The target was a pyrimidine dimer DNA glycosylase from the DPANN group, or possibly one domain of it.

Target sequence: MRMWMIEPELLCRQHLLGEHFEIHKAAGNLRHSGKWTKSLTRKGFLEPQNFLSRHNKLVIEMERRGFMHNSPLNVSDIDLPDGNVNTEMSVRDLRKRCGECLKR

Starting nanobody, numbered sequentially along the chain: EVQLLESGGGLVQPGGSLRLSCAASGRISDYIAMAWFRQAPGKERELVSEIWRDGTINYADSVKGRFTISRDNSKNTLYLQMNSLKPEDTAVYYCNALARSGGGVSSYWGQGTLVTVSS

Computed backbone of the complex, before any changes:
Amino acid sequence: MRMWMIEPELLCRQHLLGEHFEIHKAAGNLRHSGKWTKSLTRKGFLEPQNFLSRHNKLVIEMERRGFMHNSPLNVSDIDLPDGNVNTEMSVRDLRKRCGECLKR
Amino acid sequence: EVQLLESGGGLVQPGGSLRLSCAASGRISDYIAMAWFRQAPGKERELVSEIWRDGTINYADSVKGRFTISRDNSKNTLYLQMNSLKPEDTAVYYCNALARSGGGVSSYWGQGTLVTVSS
């Protein structure tokens, strides 16, 4: 469960929609305990300071592919912790786990 | 901006050998990874071999022991030595690079070089 932080065009349908969903779930978690989101951020899986910008890039690509999207993201009321996703590890993991990502 | 140009394809008999080259416009030591893909008629593009910046090398099972990927950082060139070629290796071979672009990672492709293995 993570943000990939690579060009959204490189993601297959499952991983594109998946990252979009995970951002919403992680932002929602910060409105409550925030434990799950903070833990994943320390592990280098999330960049909460970039939730909105990343979400919007994913939505642009989702719309380009014709996917329906009705889930705006609002994080203005949340203190977002800082994280850093290792995009080299993202591409390594996607290349290993997914036959469709990185081919586009 | 990364530009990739493949060469070395051609017609060869089964059991023969070819060496593919991929010249890059940028410094390949800075790329995250480079790879060879191939696409046979009527099939999906598939990974053949890859080399990562840290030197990690992987091969598709179908080519292990027959193909060798290498790079020459001083010439900014990726190679694929293909030995013991089979008709099943007939495909267009593409060079690929993963490189940083702005705040992310982008994938770059060459135009491909045709390898035909036929008696």

All structures and outcomes here came from computational prediction, and no binding was measured.

The first mutant, L98Q+R100P, was predicted to be damaging compared with the starting baseline. Both positions lay in the binder's CDR3, where Leu98 had grazed the target's Val91 and Arg95, and Arg100 had hydrogen-bonded to its Thr87. Proline cannot donate that bond and constrains the backbone, while glutamine puts a polar group beside a valine. Either could have mattered, but the mutant could not be placed reliably on the target.

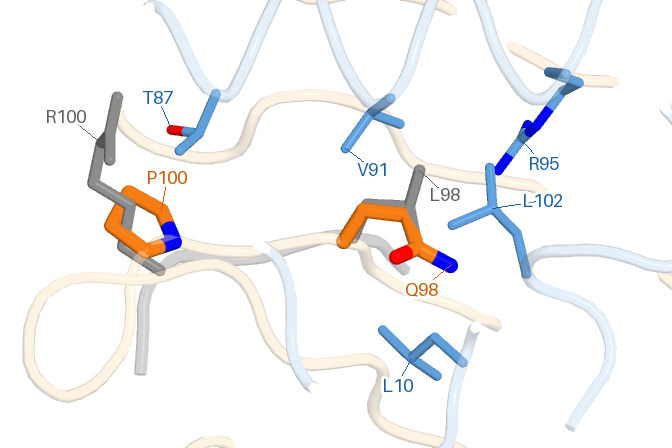
L98Q+R100P near target Leu10, Thr87, Val91, Arg95 and Leu102, with old side chains gray, new ones orange and target residues blue. These views use one predicted model apiece and draw its polar contacts as dashes; some don't hold up in repeat predictions, and the text doesn't count them.

W52T+L98I also gave a predicted loss. In CDR2, the binder's Trp52 had rested against Val91 and Arg92 in a target helix. Threonine offers far less surface than tryptophan, and isoleucine branches closer to the backbone than leucine. Losing the ring seemed a plausible cause, though the binding mode became too uncertain to check.

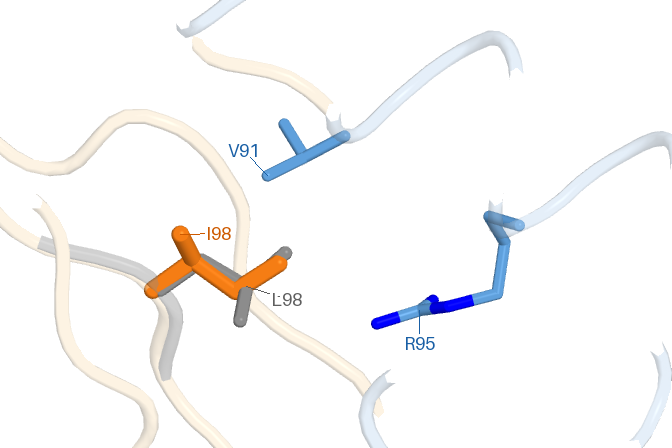
L98I beside target Val91 and Arg95, with the mutant laid onto the baseline's pose.

T56P+L98V was predicted to bind more weakly, and no dependable complex emerged. The binder's Thr56, in CDR2, had only brushed the target's Arg92, so little direct contact was at stake. Proline may have distorted the loop, or the shorter valine at 98 may have fallen short of the target's Val91.

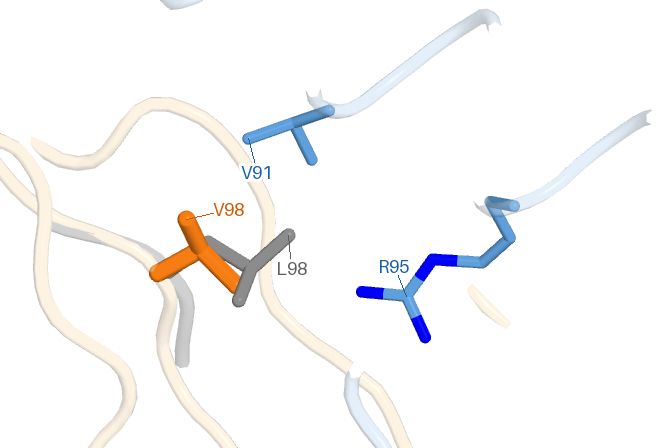
L98V with target Val91 and Arg95.

With I32L+W52Y, the modelled interface deteriorated. Ile32 in the binder's CDR1 had leaned on the target's Glu88, one helical turn from the Val91 and Arg92 covered by Trp52. Both substitutions were chemically conservative, yet the nanobody's position became uncertain. Shape may have mattered more than residue class along this helix.

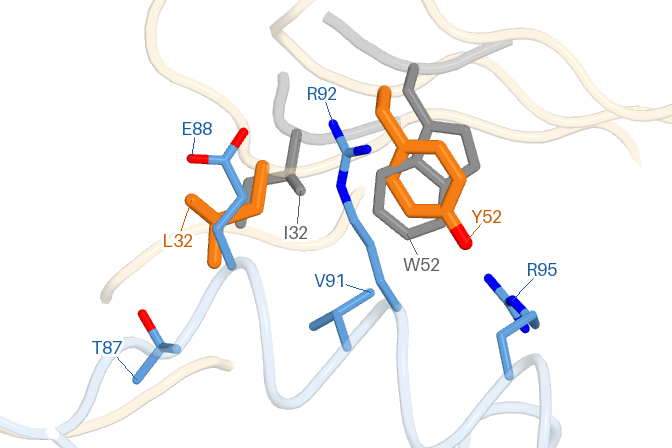
I32L+W52Y with target Thr87, Glu88, Val91, Arg92 and Arg95.

Y31F+G104L produced a large predicted gain. Binder position 31, in CDR1, made no consistent target contact as either tyrosine or phenylalanine. Gly104 in CDR3 had made none either, but Leu104 settled against Met5 and Glu7 in a loop near the target's N-terminus. Next door, the binder's Val105 gained a backbone-to-backbone hydrogen bond with Met5 and a contact with Thr87, and its Ser106 formed a hydrogen bond to Glu7.

Leucine supplies nonpolar surface and is less flexible than glycine, so it may have held CDR3 alongside the target loop. The contacts pointed to G104L, although it was not tried alone. Both substitutions entered the baseline.

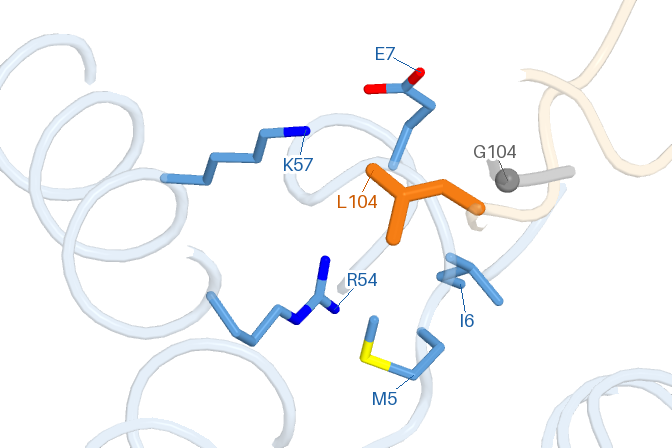
G104L with target Met5, Ile6, Glu7, Arg54 and Lys57.

I32W+T56N was predicted to be strongly deleterious. The binder's Trp32 spread across the target's Thr87, Glu88 and Val91, where isoleucine had mainly met Glu88, and Asn56 skimmed Arg92 just as threonine had. Meanwhile, Leu104 lost its contact with Met5, and Val105 lost its backbone hydrogen bonds to Met5 and Glu7. The bulky indole may have pushed CDR3 out of register, gaining local contact at the expense of the backbone pairing.

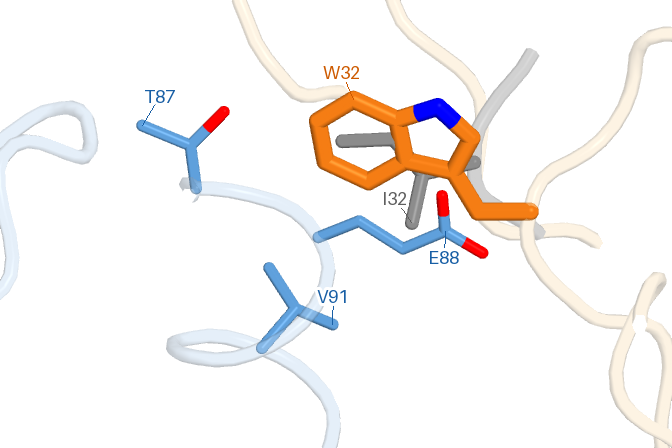
I32W with target Thr87, Glu88 and Val91.

For I32F+V105Y, the result was a large predicted loss. The binder's Val105 had nestled among the target's Ile6, Thr87 and Val91 while its backbone paired with Met5 and Glu7. Tyrosine was probably too big for that space, and phenylalanine at 32 added more bulk beside the same helix. Without a trustworthy model of the complex, crowding remained an inference.

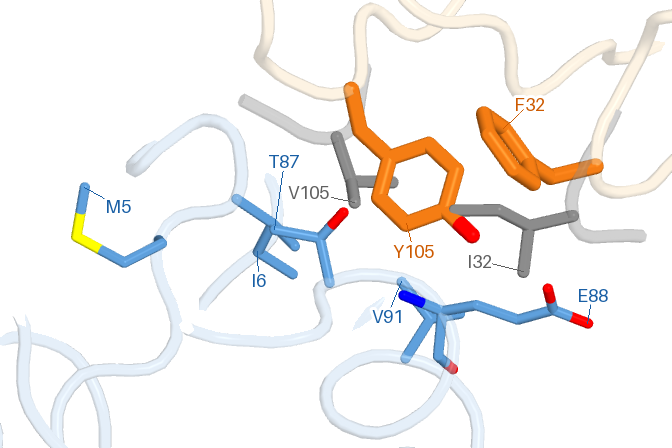
I32F+V105Y with target Met5, Ile6, Thr87, Glu88 and Val91.

W52D+T56I was predicted to bind much more weakly, with no well-defined docking arrangement. In this baseline, the binder's Trp52 lay against the target's Val91, Arg92 and Arg95. Aspartate might seem a natural partner for arginines, but it is short and cannot cover their aliphatic stems or the valine as a ring can. Any benefit from isoleucine at the marginal position 56 did not compensate.

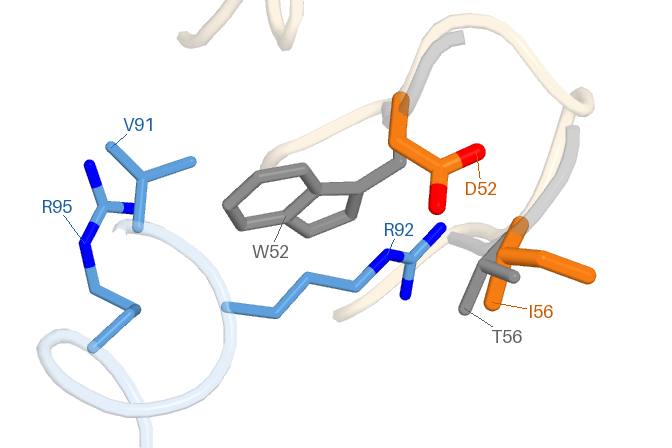
W52D+T56I near target Val91, Arg92 and Arg95, with the mutant overlaid on the baseline's pose.

I32V+R100N was predicted to be neutral. The binder's Val32 kept the contact with the target's Glu88, and Asn100 took over the hydrogen bond to Thr87. This suggested that a slightly smaller beta-branched residue could serve at 32, and that position 100 did not need arginine's charge or length. Neither substitution was carried forward.

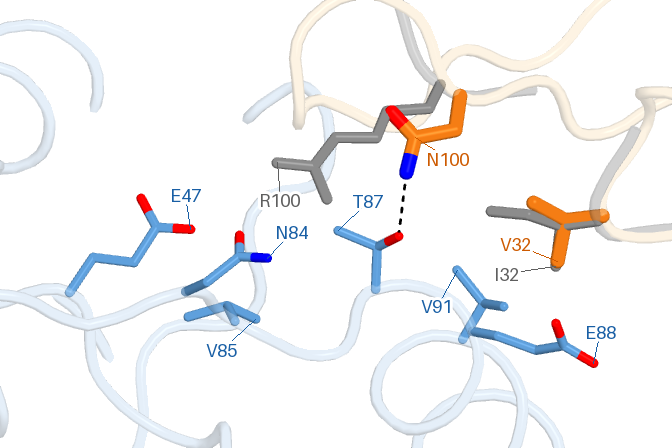
I32V+R100N with target Glu47, Asn84, Val85, Thr87, Glu88 and Val91.

The modelled interface deteriorated sharply with V105S+S107L, to the point that the binder's placement was unreliable. Serine at 105 could in principle keep the backbone hydrogen bonds, but it lacks the nonpolar bulk that valine had set against the target's Ile6, Thr87 and Val91. Further along CDR3, Ser107 had already touched the target's Leu10, and leucine may not have fitted there.

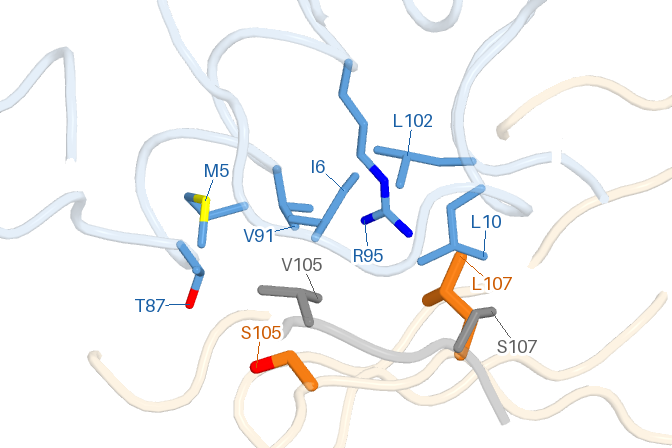
V105S+S107L with target Met5, Ile6, Leu10, Thr87, Val91, Arg95 and Leu102.

W52I+S107D was predicted to be very damaging. Isoleucine kept binder position 52 hydrophobic but gave up the flat face that had met the target's Val91, Arg92 and Arg95. Aspartate at 107 brought a charge to a position facing the target's Leu10, where shedding water would be costly. The prediction did not settle on a complex, and the two effects could not be separated.

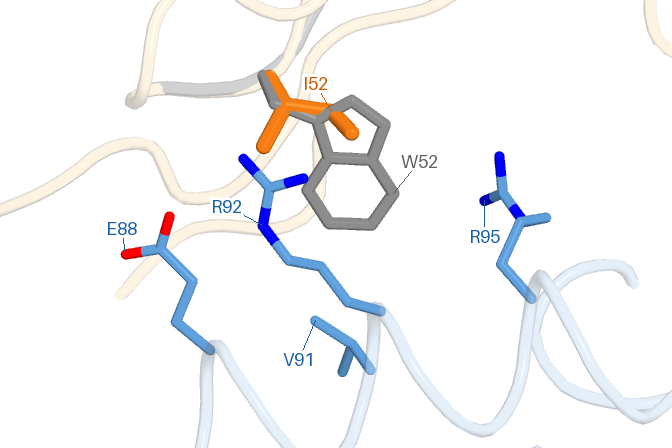
W52I with target Glu88, Val91, Arg92 and Arg95, the mutant superimposed on the baseline's pose.

W52F+S107A was predicted to be advantageous. The binder's Phe52 stayed against the target's Arg92 while giving up tryptophan's contacts with Val91 and Arg95. Other binder residues took these up: Ile32 and Leu98 closed onto Val91, and Glu50 lay more snugly along Arg95. Ala107 retained the contact with Leu10.

The smaller ring may have let its neighbours approach the helix, and a methyl group plausibly suited Leu10 better than a hydroxyl did. Neither substitution was isolated, and the pair became part of the baseline.

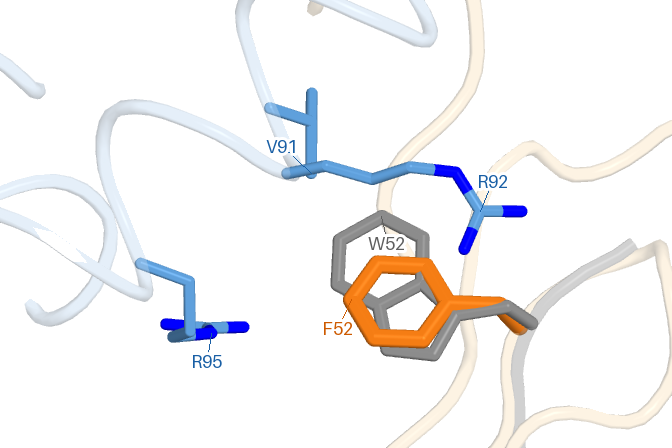
W52F with target Val91, Arg92 and Arg95.

E50W+D54Y gave a predicted loss. In CDR2, the binder's Glu50 had formed a salt bridge with the target's Arg95, and Asp54 had done the same with Arg92. Trp50 still lay against Arg95 but could not balance its charge, and Tyr54 made only a glancing contact with Glu88. A new hydrogen bond from the binder's Asn96 to Arg95 was apparently no replacement for the charge pairing.

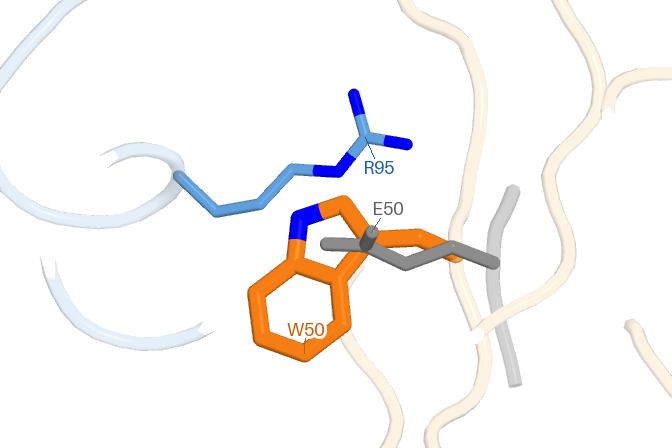
E50W with target Arg95.

T56Y+V105L was predicted to bind far more weakly. The binder's Tyr56 made fuller contact with the target's Arg92 than threonine had, while Leu47 reached Arg95 and Phe52 reached Val91. However, Leu105 kept only the contact with Ile6 and the backbone bond to Glu7, losing Thr87, Val91 and the backbone bond to Met5. The binder's Ser106 also let go of Glu7, and Ile32 came off Val91. Even one extra carbon, with a different branch point, seemed enough to disturb the fit at 105, though T56Y could have contributed.

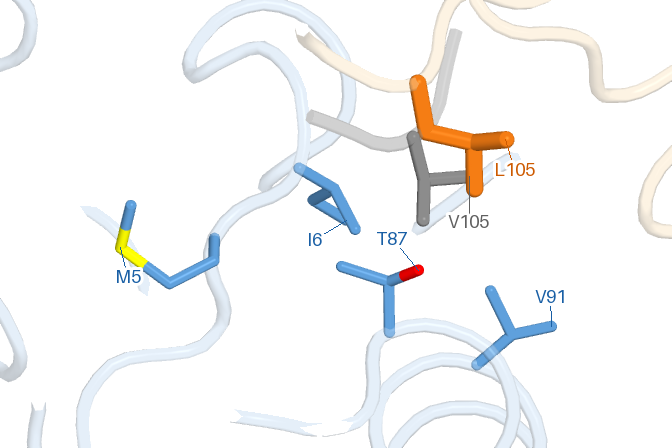
V105L with target Met5, Ile6, Thr87 and Val91.

The modelled interface improved with R100L+S106A. In this baseline, the binder's Arg100 simply lay against the target's Thr87, and leucine kept that contact with a shorter, uncharged side chain. Ala106 gave up serine's hydrogen bond to Glu7 and only lightly touched Glu7 and Leu10. The contacts did not really explain the gain, although having fewer polar groups to strip of water may have helped. Both substitutions were kept in the baseline.

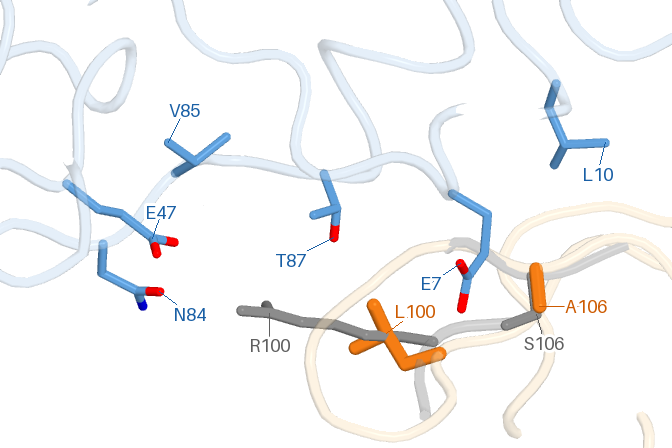
R100L+S106A with target Glu7, Leu10, Glu47, Asn84, Val85 and Thr87.

F52Y+L104G was predicted to be highly deleterious. The binder's Tyr52 rested on the target's Arg92 as phenylalanine had, whereas Gly104 kept only a trace of leucine's contact with Met5 and Glu7. This fitted the earlier gain when leucine was introduced at 104. Still, tyrosine at 52 had appeared in another weaker mutant, so a cost from its hydroxyl could not be excluded.

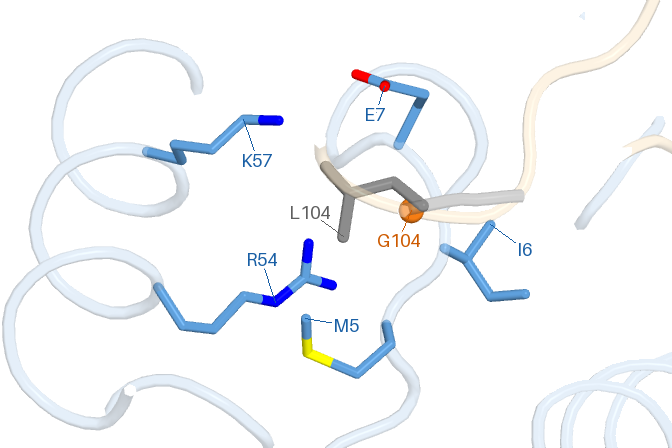
L104G with target Met5, Ile6, Glu7, Arg54 and Lys57.

E50Q+D54Y was predicted to bind more weakly. The binder's Gln50 hydrogen-bonded to the target's Arg95 in place of the salt bridge, and Tyr54 again traded the salt bridge with Arg92 for a faint contact with Glu88. The binder's Phe37 and Asn96 picked up Arg95, and Phe52 met Val91, without making up the difference. Because glutamine nearly matches glutamate in shape, lost charge seemed the likely cause. Both mutants at 50 included D54Y, however, so that substitution alone might have accounted for the losses.

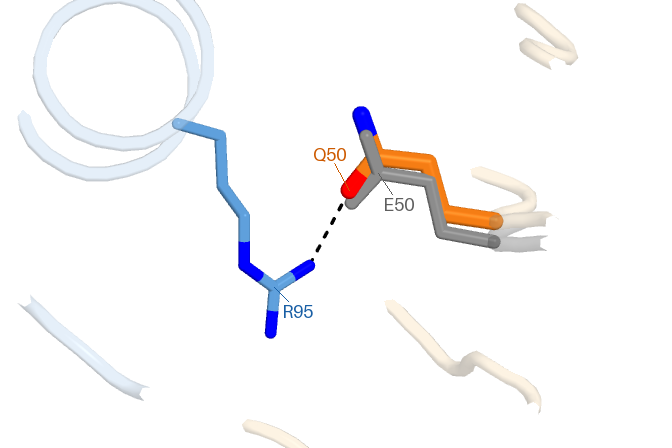
E50Q with target Arg95.

The best design overall was therefore the baseline carrying Y31F+W52F+R100L+G104L+S106A+S107A. It had a confidently modelled interface and was predicted to bind much more tightly than the starting nanobody.

Final sequence: EVQLLESGGGLVQPGGSLRLSCAASGRISDFIAMAWFRQAPGKERELVSEIFRDGTINYADSVKGRFTISRDNSKNTLYLQMNSLKPEDTAVYYCNALALSGGLVAAYWGQGTLVTVSS

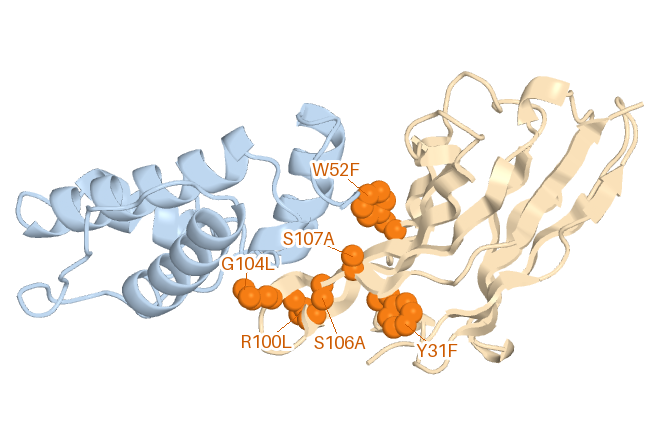
The whole final complex, with the target pale blue, the binder pale orange and side chains that differ from the start as orange spheres.

On this target, the predictions favored a binder that bridged the Met5 to Glu7 loop and the helix running from Thr87 to Arg95. In CDR3, they favored leucine at 104 against Met5 and Glu7, and valine at 105 among Ile6, Thr87 and Val91, with its backbone paired to the target loop. Small alanines suited 106 and 107 near Leu10, and leucines at 98 and 100 covered Val91 and Thr87.

Along the helix, they favored isoleucine or valine at binder position 32 and phenylalanine at 52 against Arg92. Complementary charges accompanied these, with the binder's Glu50, Arg53 and Asp54 facing the target's Arg95, Glu88 and Arg92, respectively. From the framework, Leu47 met Arg95, while Phe37 and Trp109 rested on Lys103.

The predictions disfavored mutants with aromatic bulk at 32, a non-aromatic residue or tyrosine at 52, glycine at 104, a replacement for Val105, leucine or aspartate at 107, or loss of the acidic pair at 50 and 54. Changes at 56 and 98 also appeared only in weaker mutants. Since substitutions always came in pairs, each of these preferences remained an inference, and extra contacts were a poor guide whenever they came at the cost of the CDR3 backbone pairing or the salt bridges.